Scientist: The binder covers a surface of helices and loops on an exonuclease domain-containing protein, where aromatic and aliphatic side chains lie among charged ones. The target sequence, possibly a single domain, is MSKDLLRFKKDQKYIFFDFETCGLNLGSLRNKPWQLAFITIENGKIKEKKDYWLKWENLVVSDGAAKVTGCTQSKYDKKAVDPKEPLECFESYLYDPSYLKVGHNILGFDVYMHGLCRRLMGLKPDYSFLPQSIDTLALSRSVQGDIEFDQEEDFILWQYKVLSLRKIKGKNRLIDLCKKYDIDFDPQKLHDALYDIEKNYEVFKKLLWEVEI

The starting design, a 63-residue helical minibinder, is MYYDLLEYVIYKQGLSEEEFEREVEELIEEVEELLEERGLDEEDALPPAMEVVEKYIKRRKKQ

Computed backbone of the complex, before any changes:
Amino acid sequence: MSKDLLRFKKDQKYIFFDFETCGLNLGSLRNKPWQLAFITIENGKIKEKKDYWLKWENLVVSDGAAKVTGCTQSKYDKKAVDPKEPLECFESYLYDPSYLKVGHNILGFDVYMHGLCRRLMGLKPDYSFLPQSIDTLALSRSVQGDIEFDQEEDFILWQYKVLSLRKIKGKNRLIDLCKKYDIDFDPQKLHDALYDIEKNYEVFKKLLWEVEI
Amino acid sequence: MYYDLLEYVIYKQGLSEEEFEREVEELIEEVEELLEERGLDEEDALPPAMEVVEKYIKRRKKQ
């Protein structure tokens, strides 16, 4: 039915989230996510904004990470809090089936970072949220490659397939998509994780009119 | 990271915890063999991982 498309579901709830790490080696337990930020969307409006800095033992903020994020070791040591309550708050939405879970390259990065948080806290992996996950990088790549979602496919597998295609070469960074869709982007807010997530939401709304999901 | 993809696909099979862990390790090894064979690193691992996943799904859907 035509109202099955997300572009028409005004009461659909979303959580947009993003993790930041202290290094570039994604396969290492030493590459711990020092920041978790998210917003929730209900009835087209932002209802909650969270920006948590996560305290892990022996976390080292690399010079490269500090330059990109503006997060120095000194700021991290001062601001980071025990991850238990932040993770529980995040997971109250992540595991709530009424929320779709959205982000940019989350299947290539943030899902893994969340799993790492659980492992660091001695918890078992729990992928029950994945069927409700939407990766805006996968969506934008599907538009560039003219790759339609076949409703008989597993939606998560379709997104991973789109992310895997080497032939898609367009610019798909969040800032590139903001330019494509004529969405204002203030360079002075480059290091504001919540700002980036809010821009991801605006990009997502545009993508909903190009991808039939 | 392709590990989440492998774990998700196997998770959907509803296996015992021991079988789940065994099959995850087997698929990781298959991907690692392809990476080594093709001279690829983890940055390029998603295409080989999708090949492994597609093959795995076909094995599970025998009629």

Colleague: Every structure and binding outcome here is computed, with nothing measured. Each trial alters the best design so far, which we call the template.

Scientist: The binder's Leu5, in helix 1, rests against the target's Tyr160. Could Leu5Tyr give a tighter hold?

Colleague: No, the predicted hold is far looser. The tyrosine reaches target Leu157 as well as Tyr160, but binder Met50 loses Tyr160, and binder Tyr8 loses its hydrogen bond to target Asp154. The ring may displace its neighbours.

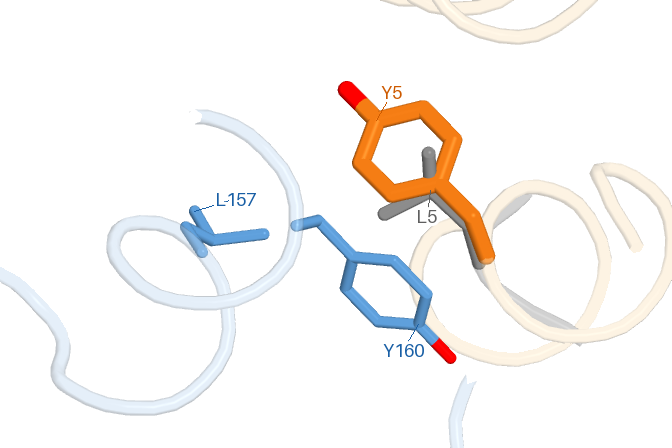
Leu5Tyr near target Leu157 and Tyr160, with the old side chain gray, the new one orange and target residues blue. In every panel, a dashed line is a polar contact in that particular model; some don't hold up in repeat predictions, and the text doesn't count them.

Scientist: Binder Glu7, also in helix 1, lies against target Tyr127 and hydrogen-bonds to it. Does Glu7Val reduce affinity?

Colleague: No, predicted affinity is about the same, and the template stands. Valine still touches the ring, though Tyr127 loses its hydrogen bonds to this position and to binder Asp4. Those bonds may be dispensable, or offset by Tyr8's added contact with target Asp154 and Leu157.

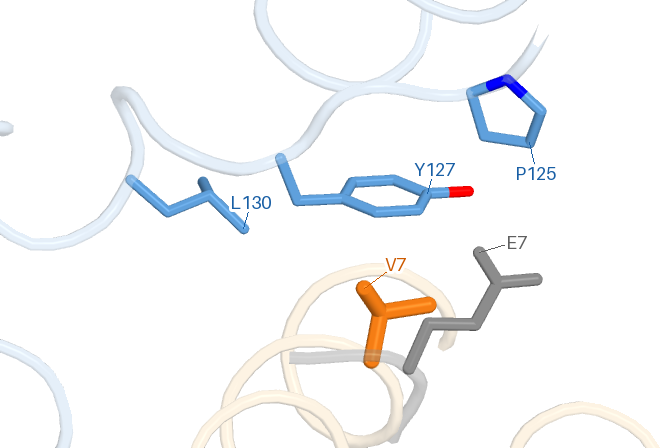
Glu7Val beside target Pro125, Tyr127 and Leu130.

Scientist: Binder Tyr8 nestles against target Leu130, Pro131 and Ile156 and hydrogen-bonds to Asp154. Is Tyr8Val likely to strengthen binding?

Colleague: No, it probably weakens it greatly. The variant has no reliable modelled placement. Valine is presumably too short to cover that hydrophobic patch, and it has no hydroxyl.

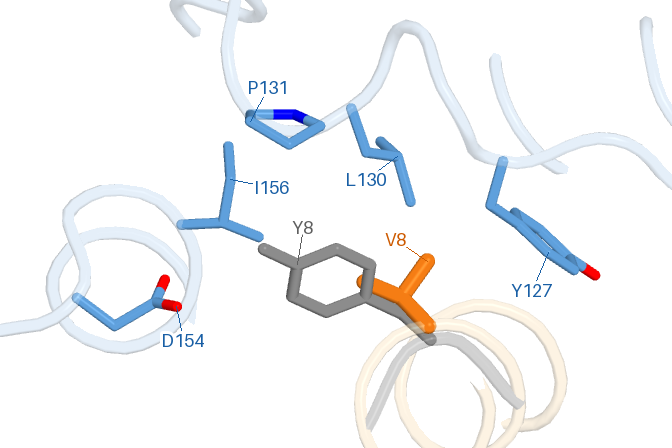
Tyr8Val laid onto the earlier design's pose, with target Tyr127, Leu130, Pro131, Asp154 and Ile156.

Scientist: In helix 3, binder Leu46 meets target Leu163 and Ser164. Would the Leu46His variant bind less well than the template?

Colleague: Yes, much less well in the prediction, which leaves its position on the target uncertain. A flat, polar ring may be a poor substitute for an aliphatic side chain against Leu163.

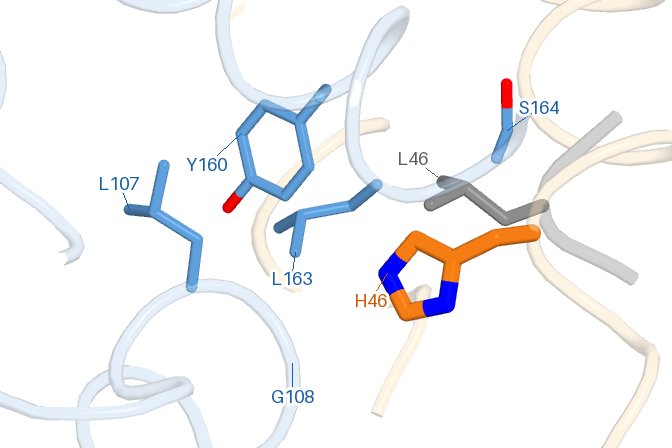
Leu46His with target Leu107, Gly108, Tyr160, Leu163 and Ser164.

Scientist: Asp44, in a binder loop, only grazes target Arg166. In what direction, if any, would Asp44Ser move binding?

Colleague: Predicted binding stays put, so we keep aspartate. Serine brushes Arg166 just as lightly, suggesting the charge contributes little in this template.

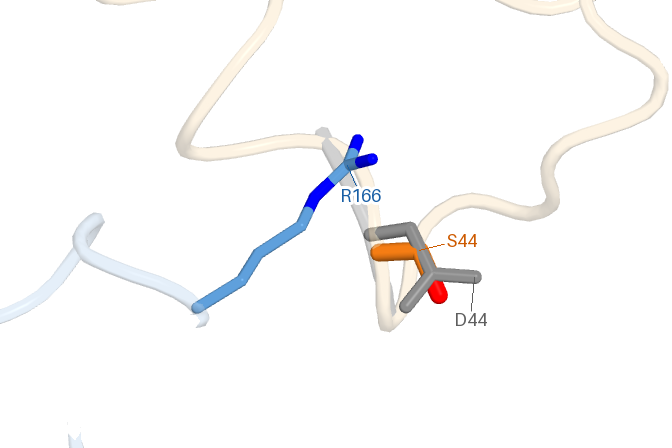
Asp44Ser near target Arg166.

Scientist: Binder Glu42, in the same loop, has no consistent contact with the target. Describe the change in predicted affinity from Glu42Lys.

Colleague: Predicted affinity holds steady, and the template stays. Lysine finds no lasting partner either, which probably explains why reversing the charge matters so little.

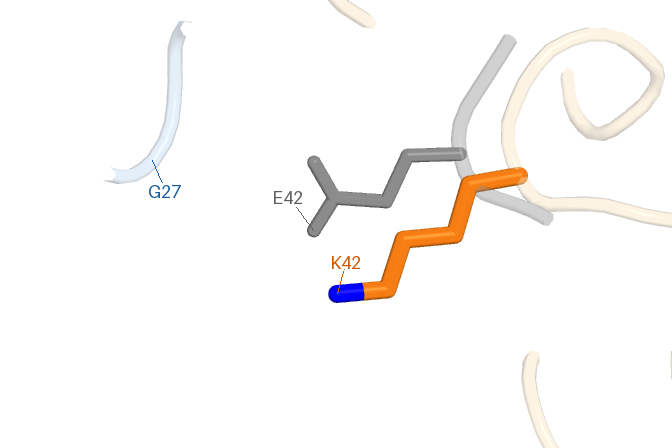
Glu42Lys with target Gly27.

Scientist: Back in helix 1, Leu5 touches target Tyr160, and Tyr8 covers the Leu130 patch. Could Leu5Thr+Tyr8Arg tighten the hold?

Colleague: No, the computed hold is far looser, with no dependable binding arrangement. Putting polar and charged side chains against hydrophobic surface could be costly, but we can't divide the blame between them.

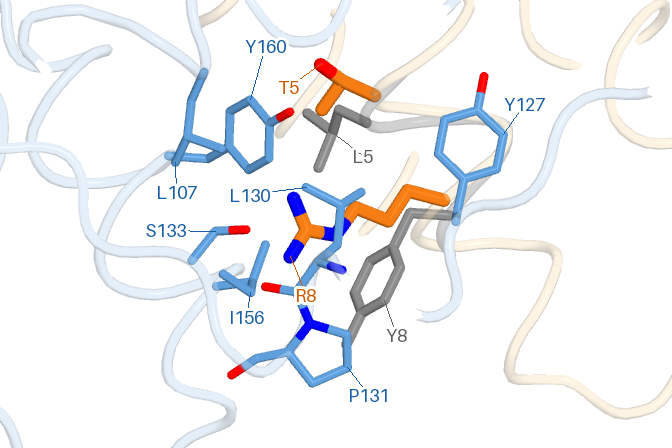
Leu5Thr+Tyr8Arg laid onto the earlier design's pose, with target Leu107, Tyr127, Leu130, Pro131, Ser133, Ile156 and Tyr160.

Scientist: Binder Asp4, early in helix 1, touches target Val111, Tyr112 and Tyr127, hydrogen-bonding to Tyr127 and the Tyr112 backbone. Binder Met50, in helix 3, lies against target Tyr160 and Lys161. Does Asp4Pro+Met50Ile reduce affinity?

Colleague: No, it raises predicted affinity, and both changes enter the template. The new residues keep the same neighbours, although Tyr127 loses its hydrogen bonds to position 4 and Glu7, and the Tyr112 backbone bond goes too. Binder Glu21 and Glu54 gain salt bridges to target Lys124 and Lys161, respectively. Proline suits a helix's first turn and may spare the cost of burying a charge, while isoleucine is less flexible than methionine. Either could be responsible.

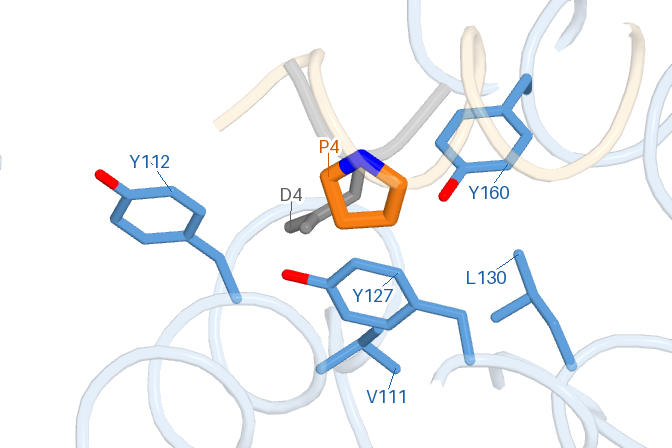
Asp4Pro with target Val111, Tyr112, Tyr127, Leu130 and Tyr160.

Scientist: Binder Leu5 still leans on target Tyr160. Is Leu5Gln likely to strengthen binding?

Colleague: No, it probably weakens it. Glutamine keeps Tyr160 and adds a hydrogen bond to target Tyr112. However, binder Leu46 loses target Leu163 and Ser164, and binder Glu17 loses its salt bridge to target Lys124. The binder seems to shift, costing more than the new bond returns.

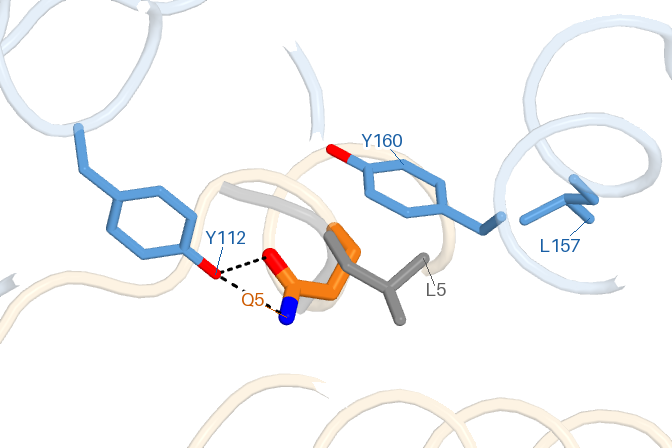
Leu5Gln among target Tyr112, Leu157 and Tyr160.

Scientist: Binder Pro47, in helix 3, sits against target Ser164. Would the Pro47Glu variant bind less well?

Colleague: No, it is expected to bind about as well, and proline stays. Glutamate only skims Ser164, so close contact here looks optional.

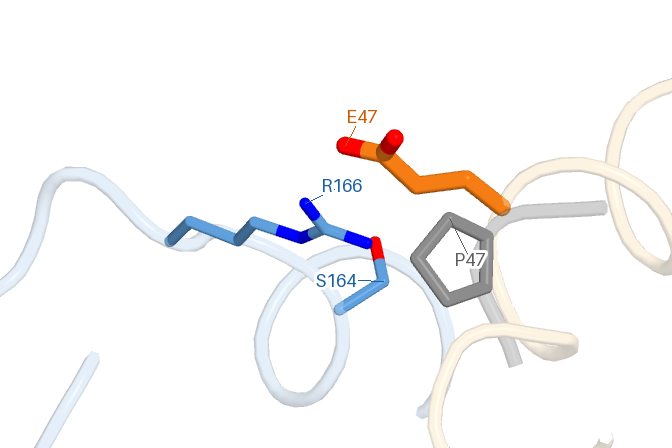
Pro47Glu near target Ser164 and Arg166.

Scientist: Further along helix 3, binder Val53 has only a glancing contact with target Leu157. Which way, if any, would Val53Trp move binding?

Colleague: Sharply downward, by prediction, with no trustworthy placement on the target. There may simply be no room for an indole ring.

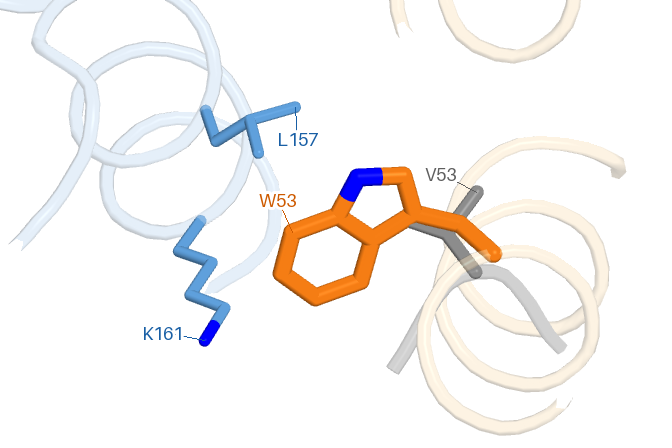
Val53Trp beside target Leu157 and Lys161.

Scientist: Take binder Leu5 again, against target Tyr160. How does predicted affinity respond to Leu5Phe?

Colleague: It falls steeply, and the modelled complex becomes uncertain. Phenylalanine lacks tyrosine's hydroxyl yet also fares badly, which suggests a problem of shape.

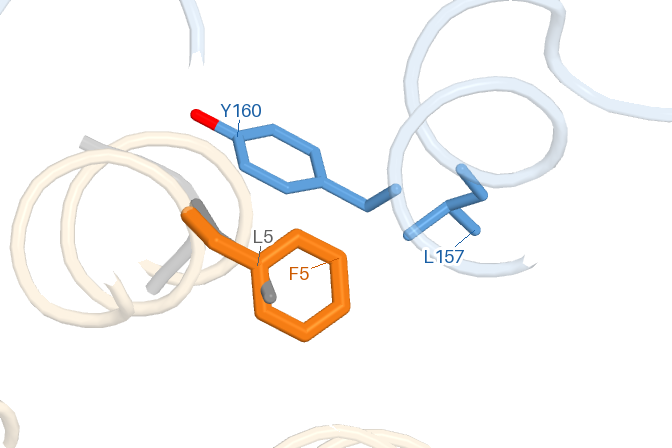
Leu5Phe with target Leu157 and Tyr160.

Scientist: At that same Tyr160 contact, could Leu5Ile give a tighter hold?

Colleague: No, a far looser one is predicted. Isoleucine touches target Leu157 and Tyr160, and binder Tyr2 gains target Arg119, so the contacts don't explain the drop. Isoleucine matches leucine in size but branches nearer the backbone. Together, the changes here suggest a need for leucine's particular shape.

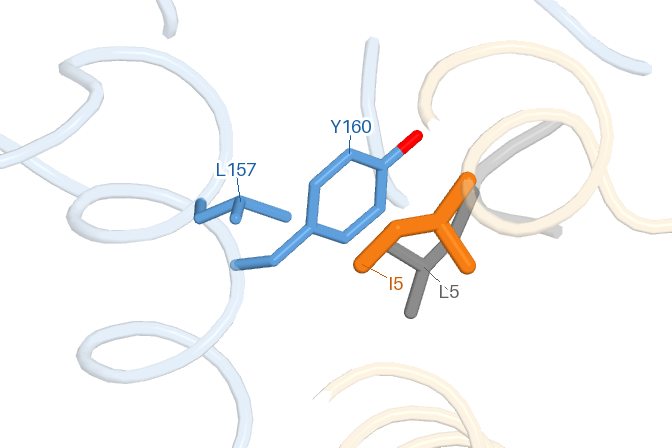
Leu5Ile with target Leu157 and Tyr160.

Scientist: Binder Tyr11, in helix 1, makes no persistent contact with the target. Does Tyr11Trp reduce affinity?

Colleague: No, predicted affinity rises, and tryptophan joins the template. It lies along the target loop at Asp126, Tyr127 and Ser128 and hydrogen-bonds to the Pro125 backbone. The broad indole, with its NH donor, seems to reach where tyrosine doesn't. Binder Phe20 gains Pro125 and Glu7 regains its bond to Tyr127, while Pro4 loses Tyr127 and Tyr8 loses Asp154.

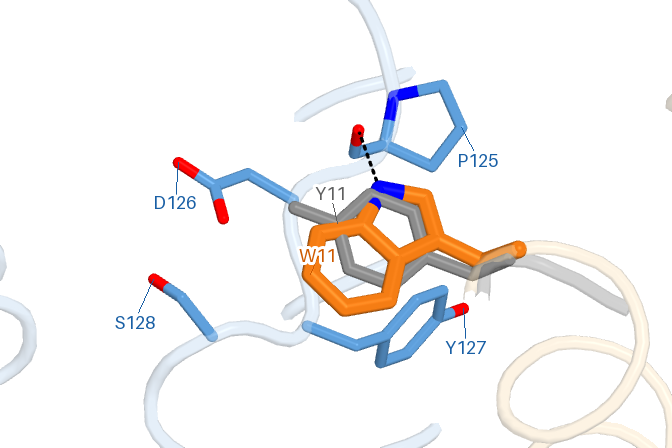
Tyr11Trp, with the old binder laid onto the new pose, beside target Pro125, Asp126, Tyr127 and Ser128.

Scientist: Binder Tyr3, near the start of helix 1, rests against target Tyr112. Is Tyr3His likely to strengthen binding?

Colleague: Yes, likely, and this change is carried forward. Histidine touches the same Tyr112. Its smaller ring may fit better, but the contacts offer no clear explanation.

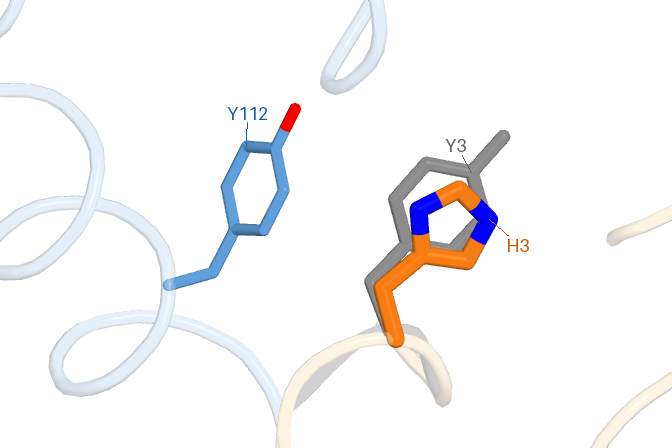
Tyr3His against target Tyr112.

Scientist: So His3 meets target Tyr112, while Ile50 meets target Tyr160 and Lys161. Would the His3Asn+Ile50Val variant bind less well?

Colleague: Yes, it is predicted to bind less well. Asparagine has no stable contact, though binder Tyr2 picks up target Tyr112, Gly115 and a hydrogen bond to Tyr127. Valine keeps isoleucine's partners with a smaller side chain. The lost ring, the lost methyl group or both could account for it.

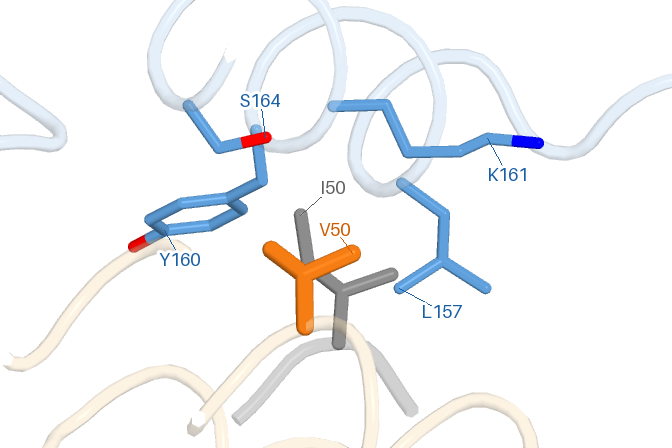
Ile50Val with target Leu157, Tyr160, Lys161 and Ser164.

Scientist: Binder Glu7 touches and hydrogen-bonds to target Tyr127, and Leu46 now meets target Tyr160, Leu163 and Ser164. In what direction, if any, would Glu7Ile+Leu46Phe move binding?

Colleague: Far downward in the prediction, with no credible bound arrangement. In an earlier template, valine is tolerated at position 7 and histidine is not at 46. That makes the ring at 46 the likelier cause, though this trial doesn't isolate it.

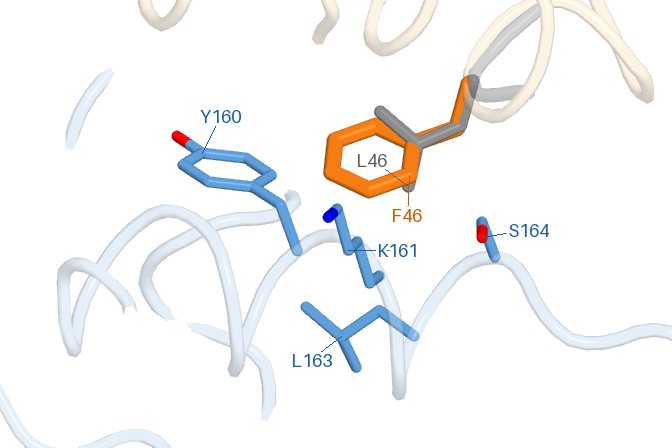
Leu46Phe laid onto the earlier design's pose, with target Tyr160, Lys161, Leu163 and Ser164.

Scientist: Which design is best overall?

Colleague: The one carrying Tyr3His+Asp4Pro+Tyr11Trp+Met50Ile. It is predicted to bind far better than the start, and its interface is modelled with confidence. Its sequence is MYHPLLEYVIWKQGLSEEEFEREVEELIEEVEELLEERGLDEEDALPPAIEVVEKYIKRRKKQ

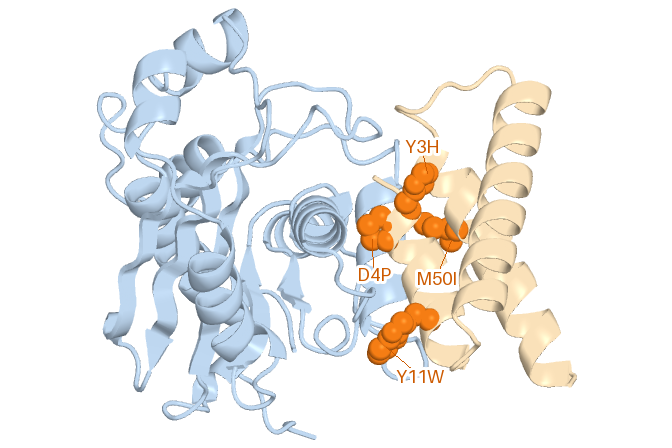
The whole final complex, with the target pale blue, the binder pale orange and side chains that differ from the start as orange spheres.

Scientist: What does this target want from a binder?

Colleague: The predictions favor a closely fitted, largely hydrophobic face built from helices 1 and 3. In helix 1, that means leucine at 5 against target Tyr160, tyrosine at 8 over Tyr127, Leu130 and Pro131, and tryptophan at 11 along the loop from Pro125 to Ser128. Histidine at 3 is favored beside target Tyr112. In helix 3, they favor leucine at 46 against Tyr160, Leu163 and Ser164. Proline at 4, against Val111 and Tyr112, and isoleucine at 50, against Tyr160 and Lys161, are supported as a pair.

Binder positions 7, 42, 44 and 47 each tolerate the single change tried, although the final model shows Asp44 in a salt bridge with target Arg166. The predictions argue against replacing Leu5, even with its isomer, shrinking Tyr8, putting a ring at 46 or adding bulk at 53. Extra contacts alone are no guarantee, and the shape of each side chain appears to matter more.